# Reshaping a nanobody against a Breoghania head-tail adaptor

The target was a predicted phage head-tail adaptor of the SPP1 family, from Breoghania. Its site consisted of β-strands and neighbouring loops, mixing exposed backbone and hydrophobic side chains with acidic patches.

Target sequence: MTRISDLATRLTVQRPVITDDGAGGAVTSFEPAGAIWGAVMVRGMAERFSDERLDGVVTHRIRLRAPSQVAGGWRLIKGARVFRVLAASDPDDRGRWLDLLAEEEGL

Starting nanobody: QVQLQESGGGLVQPGGSLRLSCAASGSISSFDSMGWYRQPPGKQREWVATIYRNGRTLYADSVKGRFAISRDNAKNTVYLQMNDLKPEDTAVYYCNAFRDFSLSWGQGTQVTVSS

Here is the predicted structure of the unmutated complex.
Amino acid sequence: MTRISDLATRLTVQRPVITDDGAGGAVTSFEPAGAIWGAVMVRGMAERFSDERLDGVVTHRIRLRAPSQVAGGWRLIKGARVFRVLAASDPDDRGRWLDLLAEEEGL
Amino acid sequence: QVQLQESGGGLVQPGGSLRLSCAASGSISSFDSMGWYRQPPGKQREWVATIYRNGRTLYADSVKGRFAISRDNAKNTVYLQMNDLKPEDTAVYYCNAFRDFSLSWGQGTQVTVSS
Repeated sequence: MTRISDLATRLTVQRPVITDDGAGGAVTSFEPAGAIWGAVMVRGMAERFSDERLDGVVTHRIRLRAPSQVAGGWRLIKGARVFRVLAASDPDDRGRWLDLLAEEEGL
Repeated sequence: QVQLQESGGGLVQPGGSLRLSCAASGSISSFDSMGWYRQPPGKQREWVATIYRNGRTLYADSVKGRFAISRDNAKNTVYLQMNDLKPEDTAVYYCNAFRDFSLSWGQGTQVTVSS
């Protein structure tokens, strides 16, 4: 069980932004959207087997302090580690935190 | 574990419309969110749209004003209405459902926008 005090990791937040690529298409880039306290949760081996079926990319369970605007398509940064958010609970949920699943880039 | 099946993809001309469906094998009213991703040819999968349990929706900027996500809890189905389609919307479209740190994916449906 996560307590609010266990959300002790500072995560940099990046919001997706769509820009014109000059050839009639679009490119997704990211802009800074502040920082938030959260936790990147430790996983067991059985959980990793389940997550590995999602295109062979390692996924992480992350909990952020609520309220938060973080949603699918957003990125979270911890040092050199980059997490692309796949899906999240409702950011308007009145609980203490936001649960999300993210892929780690470069793994 | 819920199973998801997409349908409604196909070949369409630029400016045309398609409606994708994502039928679930069980109740969708308990999921935290459901959504659509797409994978264009030779590119990474990208987020398209999300619908939350309370009915709120979010969209990628590239599809805002053209795409609409909706759900029918009685039919256990999520929809993606795609209007004013462009060649860059060509992709395999995947639906997903998220609950309690668990994410289920469908197998995908091909959308091709070509003149």

Numbering is sequential along each chain and follows no antibody scheme. All structures and binding effects here are model predictions, not experimental findings.

Initially, the binder's S33 and Y37 hydrogen-bonded to the backbone of the target's V85–S89 strand. CDR2 met the following loop, around D90–D92, while CDR3 covered a surface including target M41, L86, A87 and D99–L101.

## F98L/F101Y

For F98L/F101Y, the predicted result was a large loss of binding relative to the starting design. In CDR3, F98 had rested on target A87–S89, D99 and L100, while F101 reached M41, R61 and R63. The variant could not be placed reliably, so its contacts could not explain the loss, and both swaps were dropped.

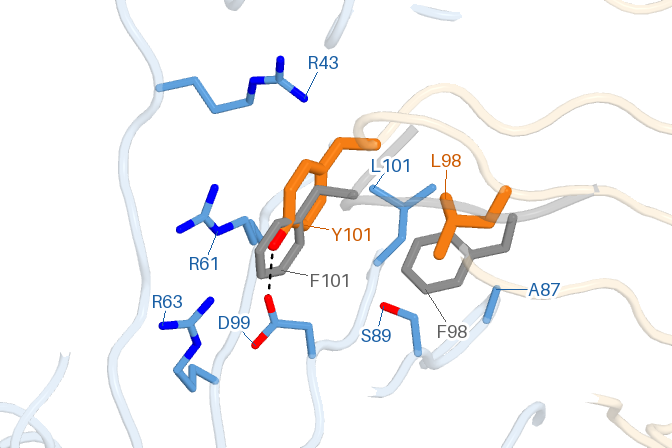
F98L/F101Y, with old side chains in gray, new ones in orange, and target residues including R61, A87 and D99 in blue. The close-ups each come from a single predicted structure, whose polar contacts are dashed; the text counts only contacts that most of the models share.

## L58Q/F101W

The L58Q/F101W variant was predicted to bind better than the starting design. In CDR2, L58 had only grazed target A71, whereas glutamine packed against it and hydrogen-bonded to the Q69 backbone. W101 kept most of phenylalanine's target partners, exchanging R63 for L101. Either the added polar group or the broader ring could have helped.

The binder also shifted: its framework K43 reached target D21 and A26, while its Y52 left D90 and its F98 left D99 and L100. This became the best design so far.

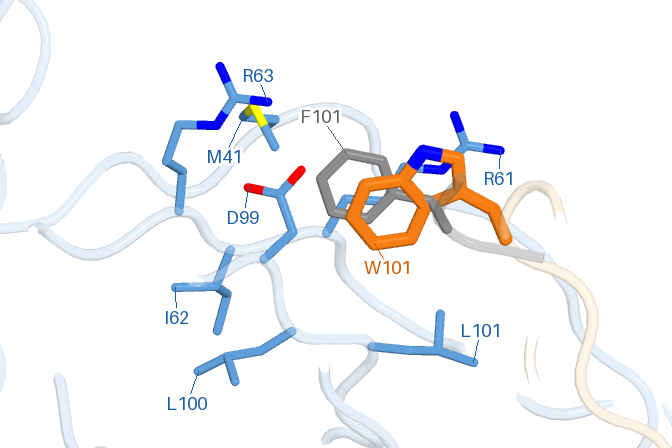
F101W beside target M41, R61, R63 and D99–L101.

## Y52R/S102N

With Y52R/S102N, modelled binding deteriorated relative to the best design so far. Y52 in CDR2 had lain against target A88, S89 and L98, and arginine traded that packing for a hydrogen bond to the V70 backbone. Position 102 in CDR3 made no lasting contact with either side chain, so uncovering the largely nonpolar patch seemed the likelier cost. Neither swap was kept.

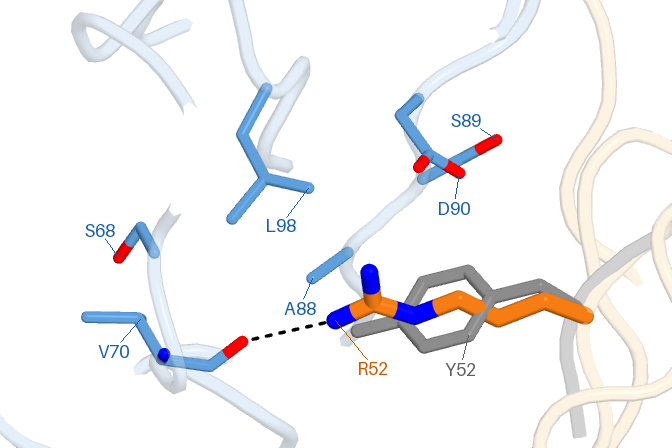
Y52R with target V70, A88, S89 and L98.

## S33A/Y52V

The predicted effect of S33A/Y52V on binding was strongly unfavorable. Alanine lacked the hydroxyl through which S33, in CDR1, had bonded to the target's A88 backbone. Valine at 52 only brushed target A88 and no longer reached S89 or L98. Both swaps thus withdrew contacts from the same strand, so their effects could not be separated, and both were discarded.

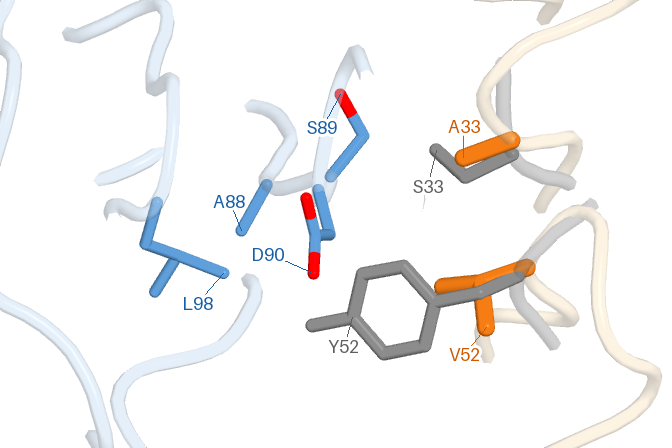
S33A/Y52V near target A88, S89, D90 and L98.

## D32S/S33K

Adding D32S/S33K was expected to make binding much weaker. The binder's D32 had leaned on target S89, beside the S33 bond to A88, and no dependable pose emerged for the variant. A long, charged lysine may have been hard to accommodate so near the target backbone, although D32S could also have contributed. L58Q/F101W remained the best design so far.

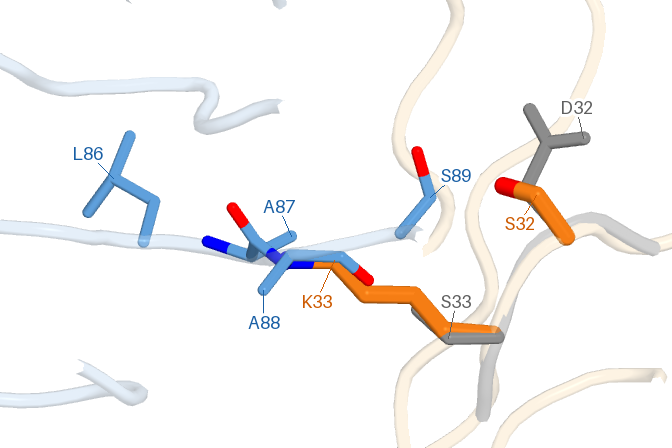
D32S/S33K laid onto the earlier design's pose, beside target L86–S89.

## R56L/F98I

For R56L/F98I, the computed result was a large loss of binding, and the pair was dropped. R56 in CDR2 had scarcely reached target L98, and leucine found no steady partner. Isoleucine at 98 retained target A87 and L101 but gave up A88 and S89, suggesting that a branched chain covered the strand less well than a flat ring. The binder also moved, breaking the salt bridge between its R53 and target D93.

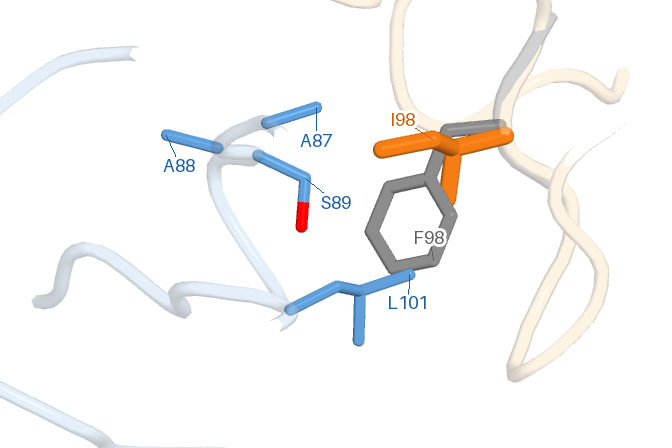
F98I against target A87, A88, S89 and L101.

## Y52F/R53K

The Y52F/R53K variant was predicted to bind about as well as the best design so far, and did not replace it. Phenylalanine covered target A88, S89 and L98 just as tyrosine had, suggesting that the hydroxyl was dispensable. Lysine at 53 kept only a glancing contact with target D93. Unless the swaps offset each other, arginine's salt bridge was worth little here.

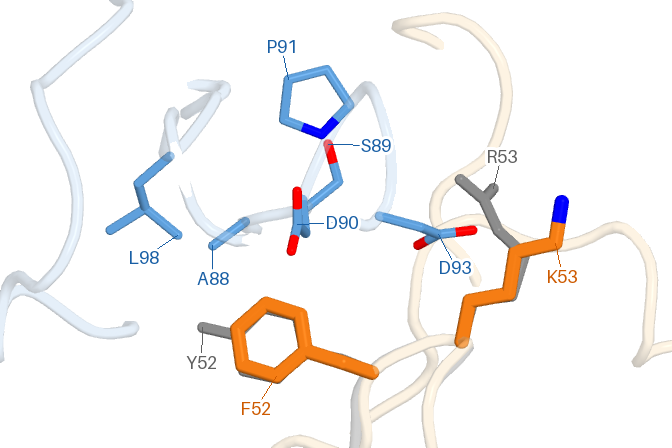
Y52F/R53K with target A88, S89, D93 and L98.

## D32F/Y52H

With D32F/Y52H, predicted binding deteriorated sharply. F32 stayed against target S89 and bonded to it through its own backbone, while H52 bonded to the target's D90 backbone but left A88 and L98. The pose shifted, and the binder's W101 lost target L101. The new hydrogen bonds apparently did not repay the lost nonpolar packing, and the pair was set aside.

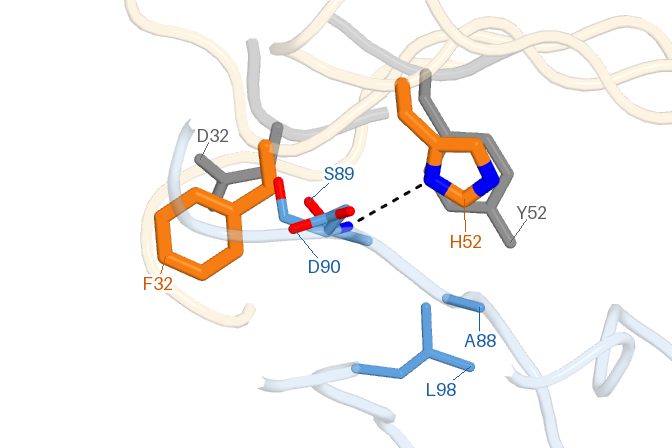
D32F/Y52H beside target A88, S89, D90 and L98.

## S33I/F98L

The modelled effect of S33I/F98L on binding was strongly unfavorable. These swaps removed both the hydroxyl that bonded to target A88 and the ring that covered A87–S89 and L101. Either loss could have mattered, but the variant's placement was too uncertain to tell. Neither was carried forward.

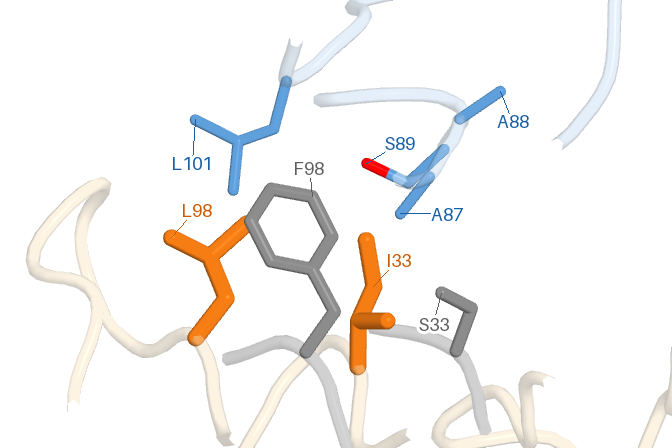
S33I/F98L with target A87, A88, S89 and L101.

## Q58F/F98I

Adding Q58F/F98I was expected to weaken binding greatly, and it was not retained. Phenylalanine at 58 could not reproduce glutamine's side-chain bond to the target's Q69 backbone, and isoleucine again removed the ring over target A87–S89. Without a trustworthy pose, these remained chemical inferences.

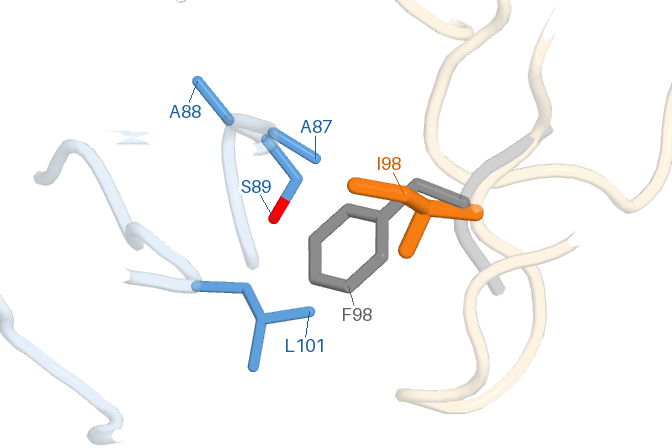
F98I laid onto the earlier design's pose, near target A87–S89 and L101.

## S33I/R53N

For S33I/R53N, the prediction was a large loss of binding against the best design so far. S33 had bonded to the target's A88 backbone and R53 had paired with D93, but the new contacts could not be established. Since an earlier design had tolerated losing that salt bridge, I suspected the bulkier, nonpolar residue at 33. Both swaps were dropped.

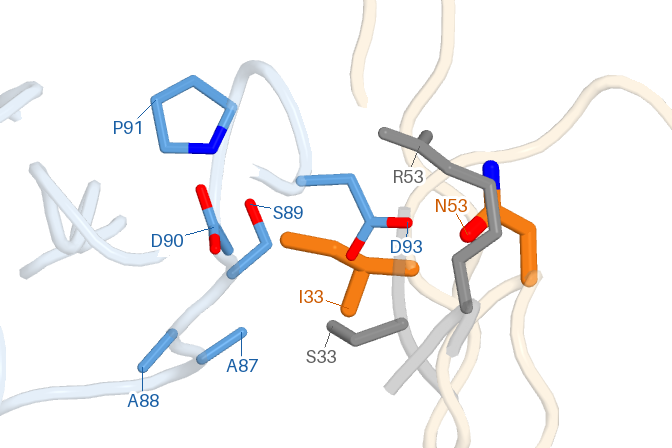
S33I/R53N beside target A87–P91 and D93.

## F98W/W101Y

The F98W/W101Y variant was predicted to bind worse and was not kept. Tryptophan at 98 held phenylalanine's target contacts and added D99 and L100. In the shifted pose, however, tyrosine at 101 lay on target R43, away from the M41, R61 and D99–L101 surface. Extra coverage at one CDR3 position seemingly failed to compensate for the other's departure.

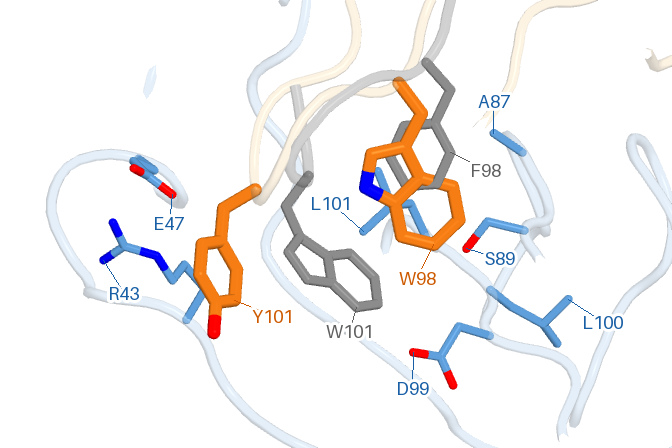
F98W/W101Y with target R43, A87, S89 and D99–L101.

## D32T/Y52M

With D32T/Y52M, predicted binding improved. Threonine hydrogen-bonded to target S89, where aspartate had merely rested. Methionine kept target A88, S89 and L98 and added D90, perhaps because a flexible hydrophobic chain followed this surface more closely than a ring. Nearby, the binder's N54 gained a bond to target D90, and its Q58 switched backbone partners from Q69 to V70. Neither swap could be credited alone, and both joined L58Q/F101W in the best design so far.

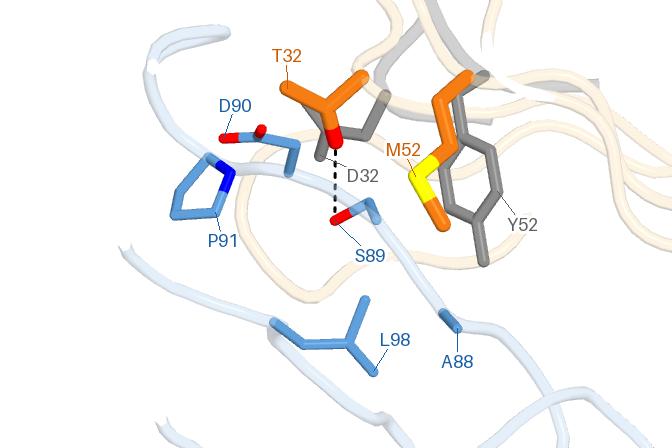
D32T/Y52M against target A88–P91 and L98.

## R53Q/N54V

The computed effect of R53Q/N54V on binding was unfavorable. R53 had bonded to the target's P91 backbone and paired with D93, whereas glutamine held no lasting contact. Valine at 54 still touched target D93 but could not make asparagine's bond to D90. Removing these polar links together probably left CDR2 less suited to the acidic loop, and the pair was discarded.

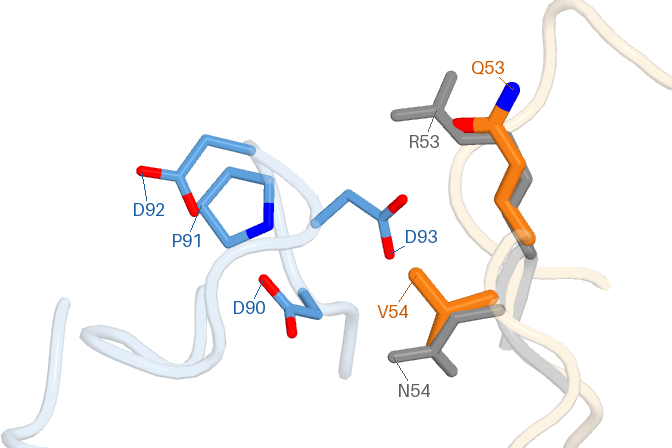
R53Q/N54V beside target D90–D93.

## S33Y/L103N

Adding S33Y/L103N was expected to make binding far weaker. S33 had sat close against target A88 and S89, and L103 in CDR3 had covered target L86, A87 and L101. Tyrosine may have crowded the strand, while asparagine was a poor chemical match for the hydrophobic patch. No reliable pose was available to check either idea, and neither swap was kept.

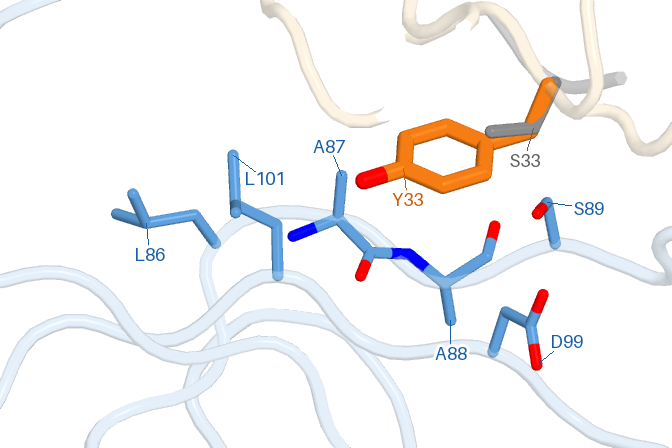
S33Y laid onto the earlier design's pose, with target L86–S89, D99 and L101.

## R53K/F98Y

For R53K/F98Y, the modelled result was a large loss of binding, so both were dropped. Lysine disengaged from target P91 and D93, and the neighbouring binder residue N54 lost D90 and D93. Tyrosine at 98 touched the same target residues as phenylalanine, A87, S89 and L101, so its contacts explained nothing. Burying its hydroxyl may have been costly, particularly as R53K had been tolerated earlier, albeit in a different background.

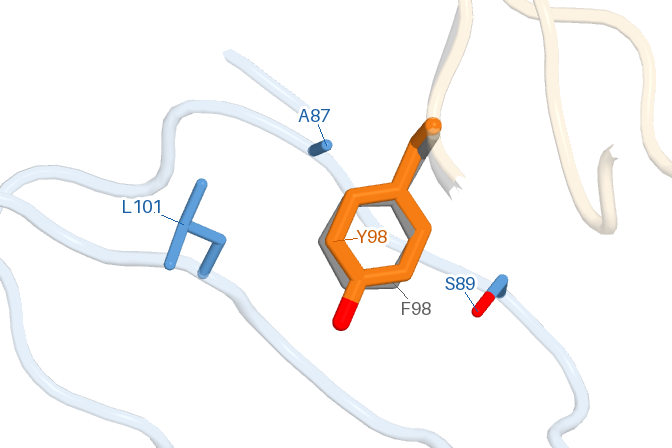
F98Y against target A87, S89 and L101.

## N54S/S102E

The N54S/S102E variant was predicted to bind about equally well, leaving the best design so far in place. Serine at 54 stayed against target D93 but lost the bond to D90, and glutamate at 102 found no steady partner, like the serine before it. The D90 bond therefore looked expendable, at least with the binder's R53 present.

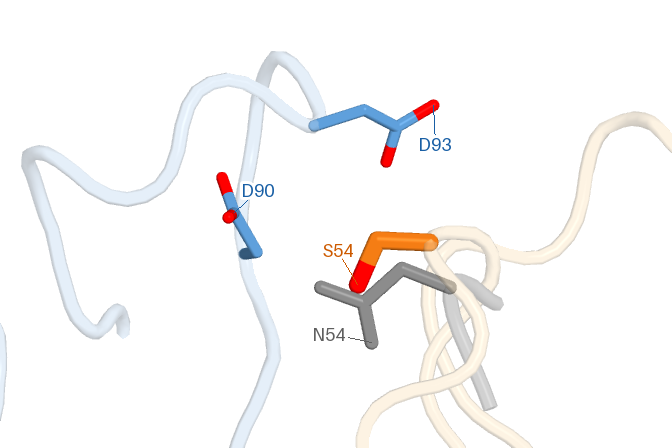
N54S with target D90 and D93.

## T32N/M52Y

With T32N/M52Y, computed binding deteriorated. Asparagine touched target S89 without threonine's hydrogen bond, and the restored tyrosine covered A88 and S89 but missed D90 and L98. The binder's Q58 also lost its bond to target V70. This supported keeping T32 and M52 together, without revealing which mattered more.

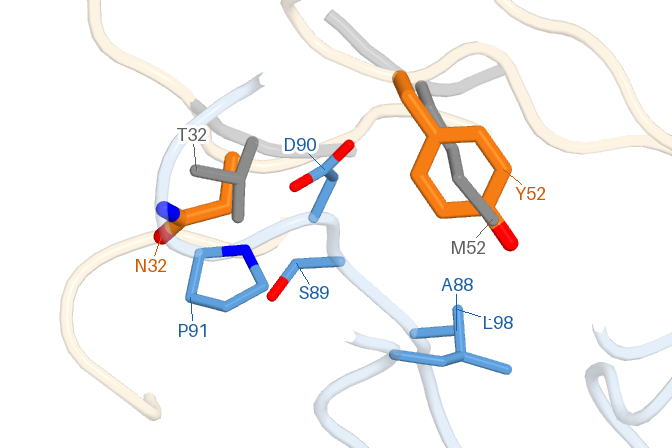
T32N/M52Y beside target A88–P91 and L98.

## Q58M/F98H

The predicted effect of Q58M/F98H on binding was strongly unfavorable. Methionine remained on target A71 but lost the V70 backbone bond, while the smaller, more polar histidine kept A87 and L101 and left S89. The binder's Y37 also lost its bond to target V85. Several modest losses may have accumulated, and the pair was not retained.

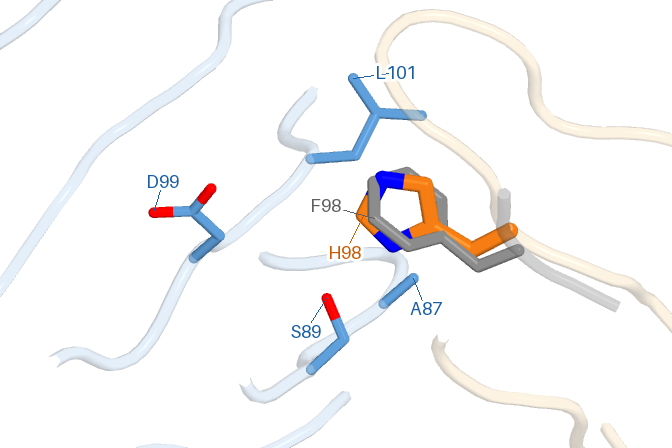
F98H with target A87, S89, D99 and L101.

## D32T/Y52M/L58Q/F101W and what the predictions favored

The best design overall carried D32T/Y52M/L58Q/F101W. It was predicted to bind far better than the starting nanobody, with a confidently modelled interface.

Final sequence: QVQLQESGGGLVQPGGSLRLSCAASGSISSFTSMGWYRQPPGKQREWVATIMRNGRTQYADSVKGRFAISRDNAKNTVYLQMNDLKPEDTAVYYCNAFRDWSLSWGQGTQVTVSS

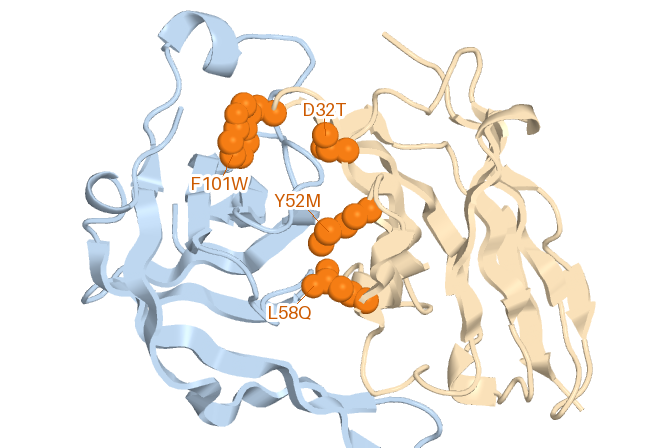
The whole final complex, with the target in pale blue, the binder in pale orange, and the side chains changed by D32T/Y52M/L58Q/F101W as orange spheres.

The predictions favored a binder that hydrogen-bonded along the target's V85–S89 strand and covered the nonpolar surface beside it. On the binder, that meant small hydroxyl-bearing residues at 32 and 33, threonine and serine respectively, supported by the unvaried framework Y37. Position 52 suited a hydrophobic chain long enough to reach target L98, with methionine faring best alongside T32. In CDR3, the preferred packing came from F98, W101 and L103.

Around that core, the favored binder offered glutamine at 58 to the target backbone near V70, and R53 and N54 to the acidic D90–D93 loop. Some individual loop contacts appeared dispensable, and position 102 never engaged the target steadily.

The predictions argued against short or strongly polar residues at 52, tyrosine at 101, and stripping the polar contacts from 53 and 54 together. Because swaps always came in pairs, each positional preference remained an inference. The most consistent warning concerned the binder's S33 and F98: every design that replaced either was predicted to bind worse.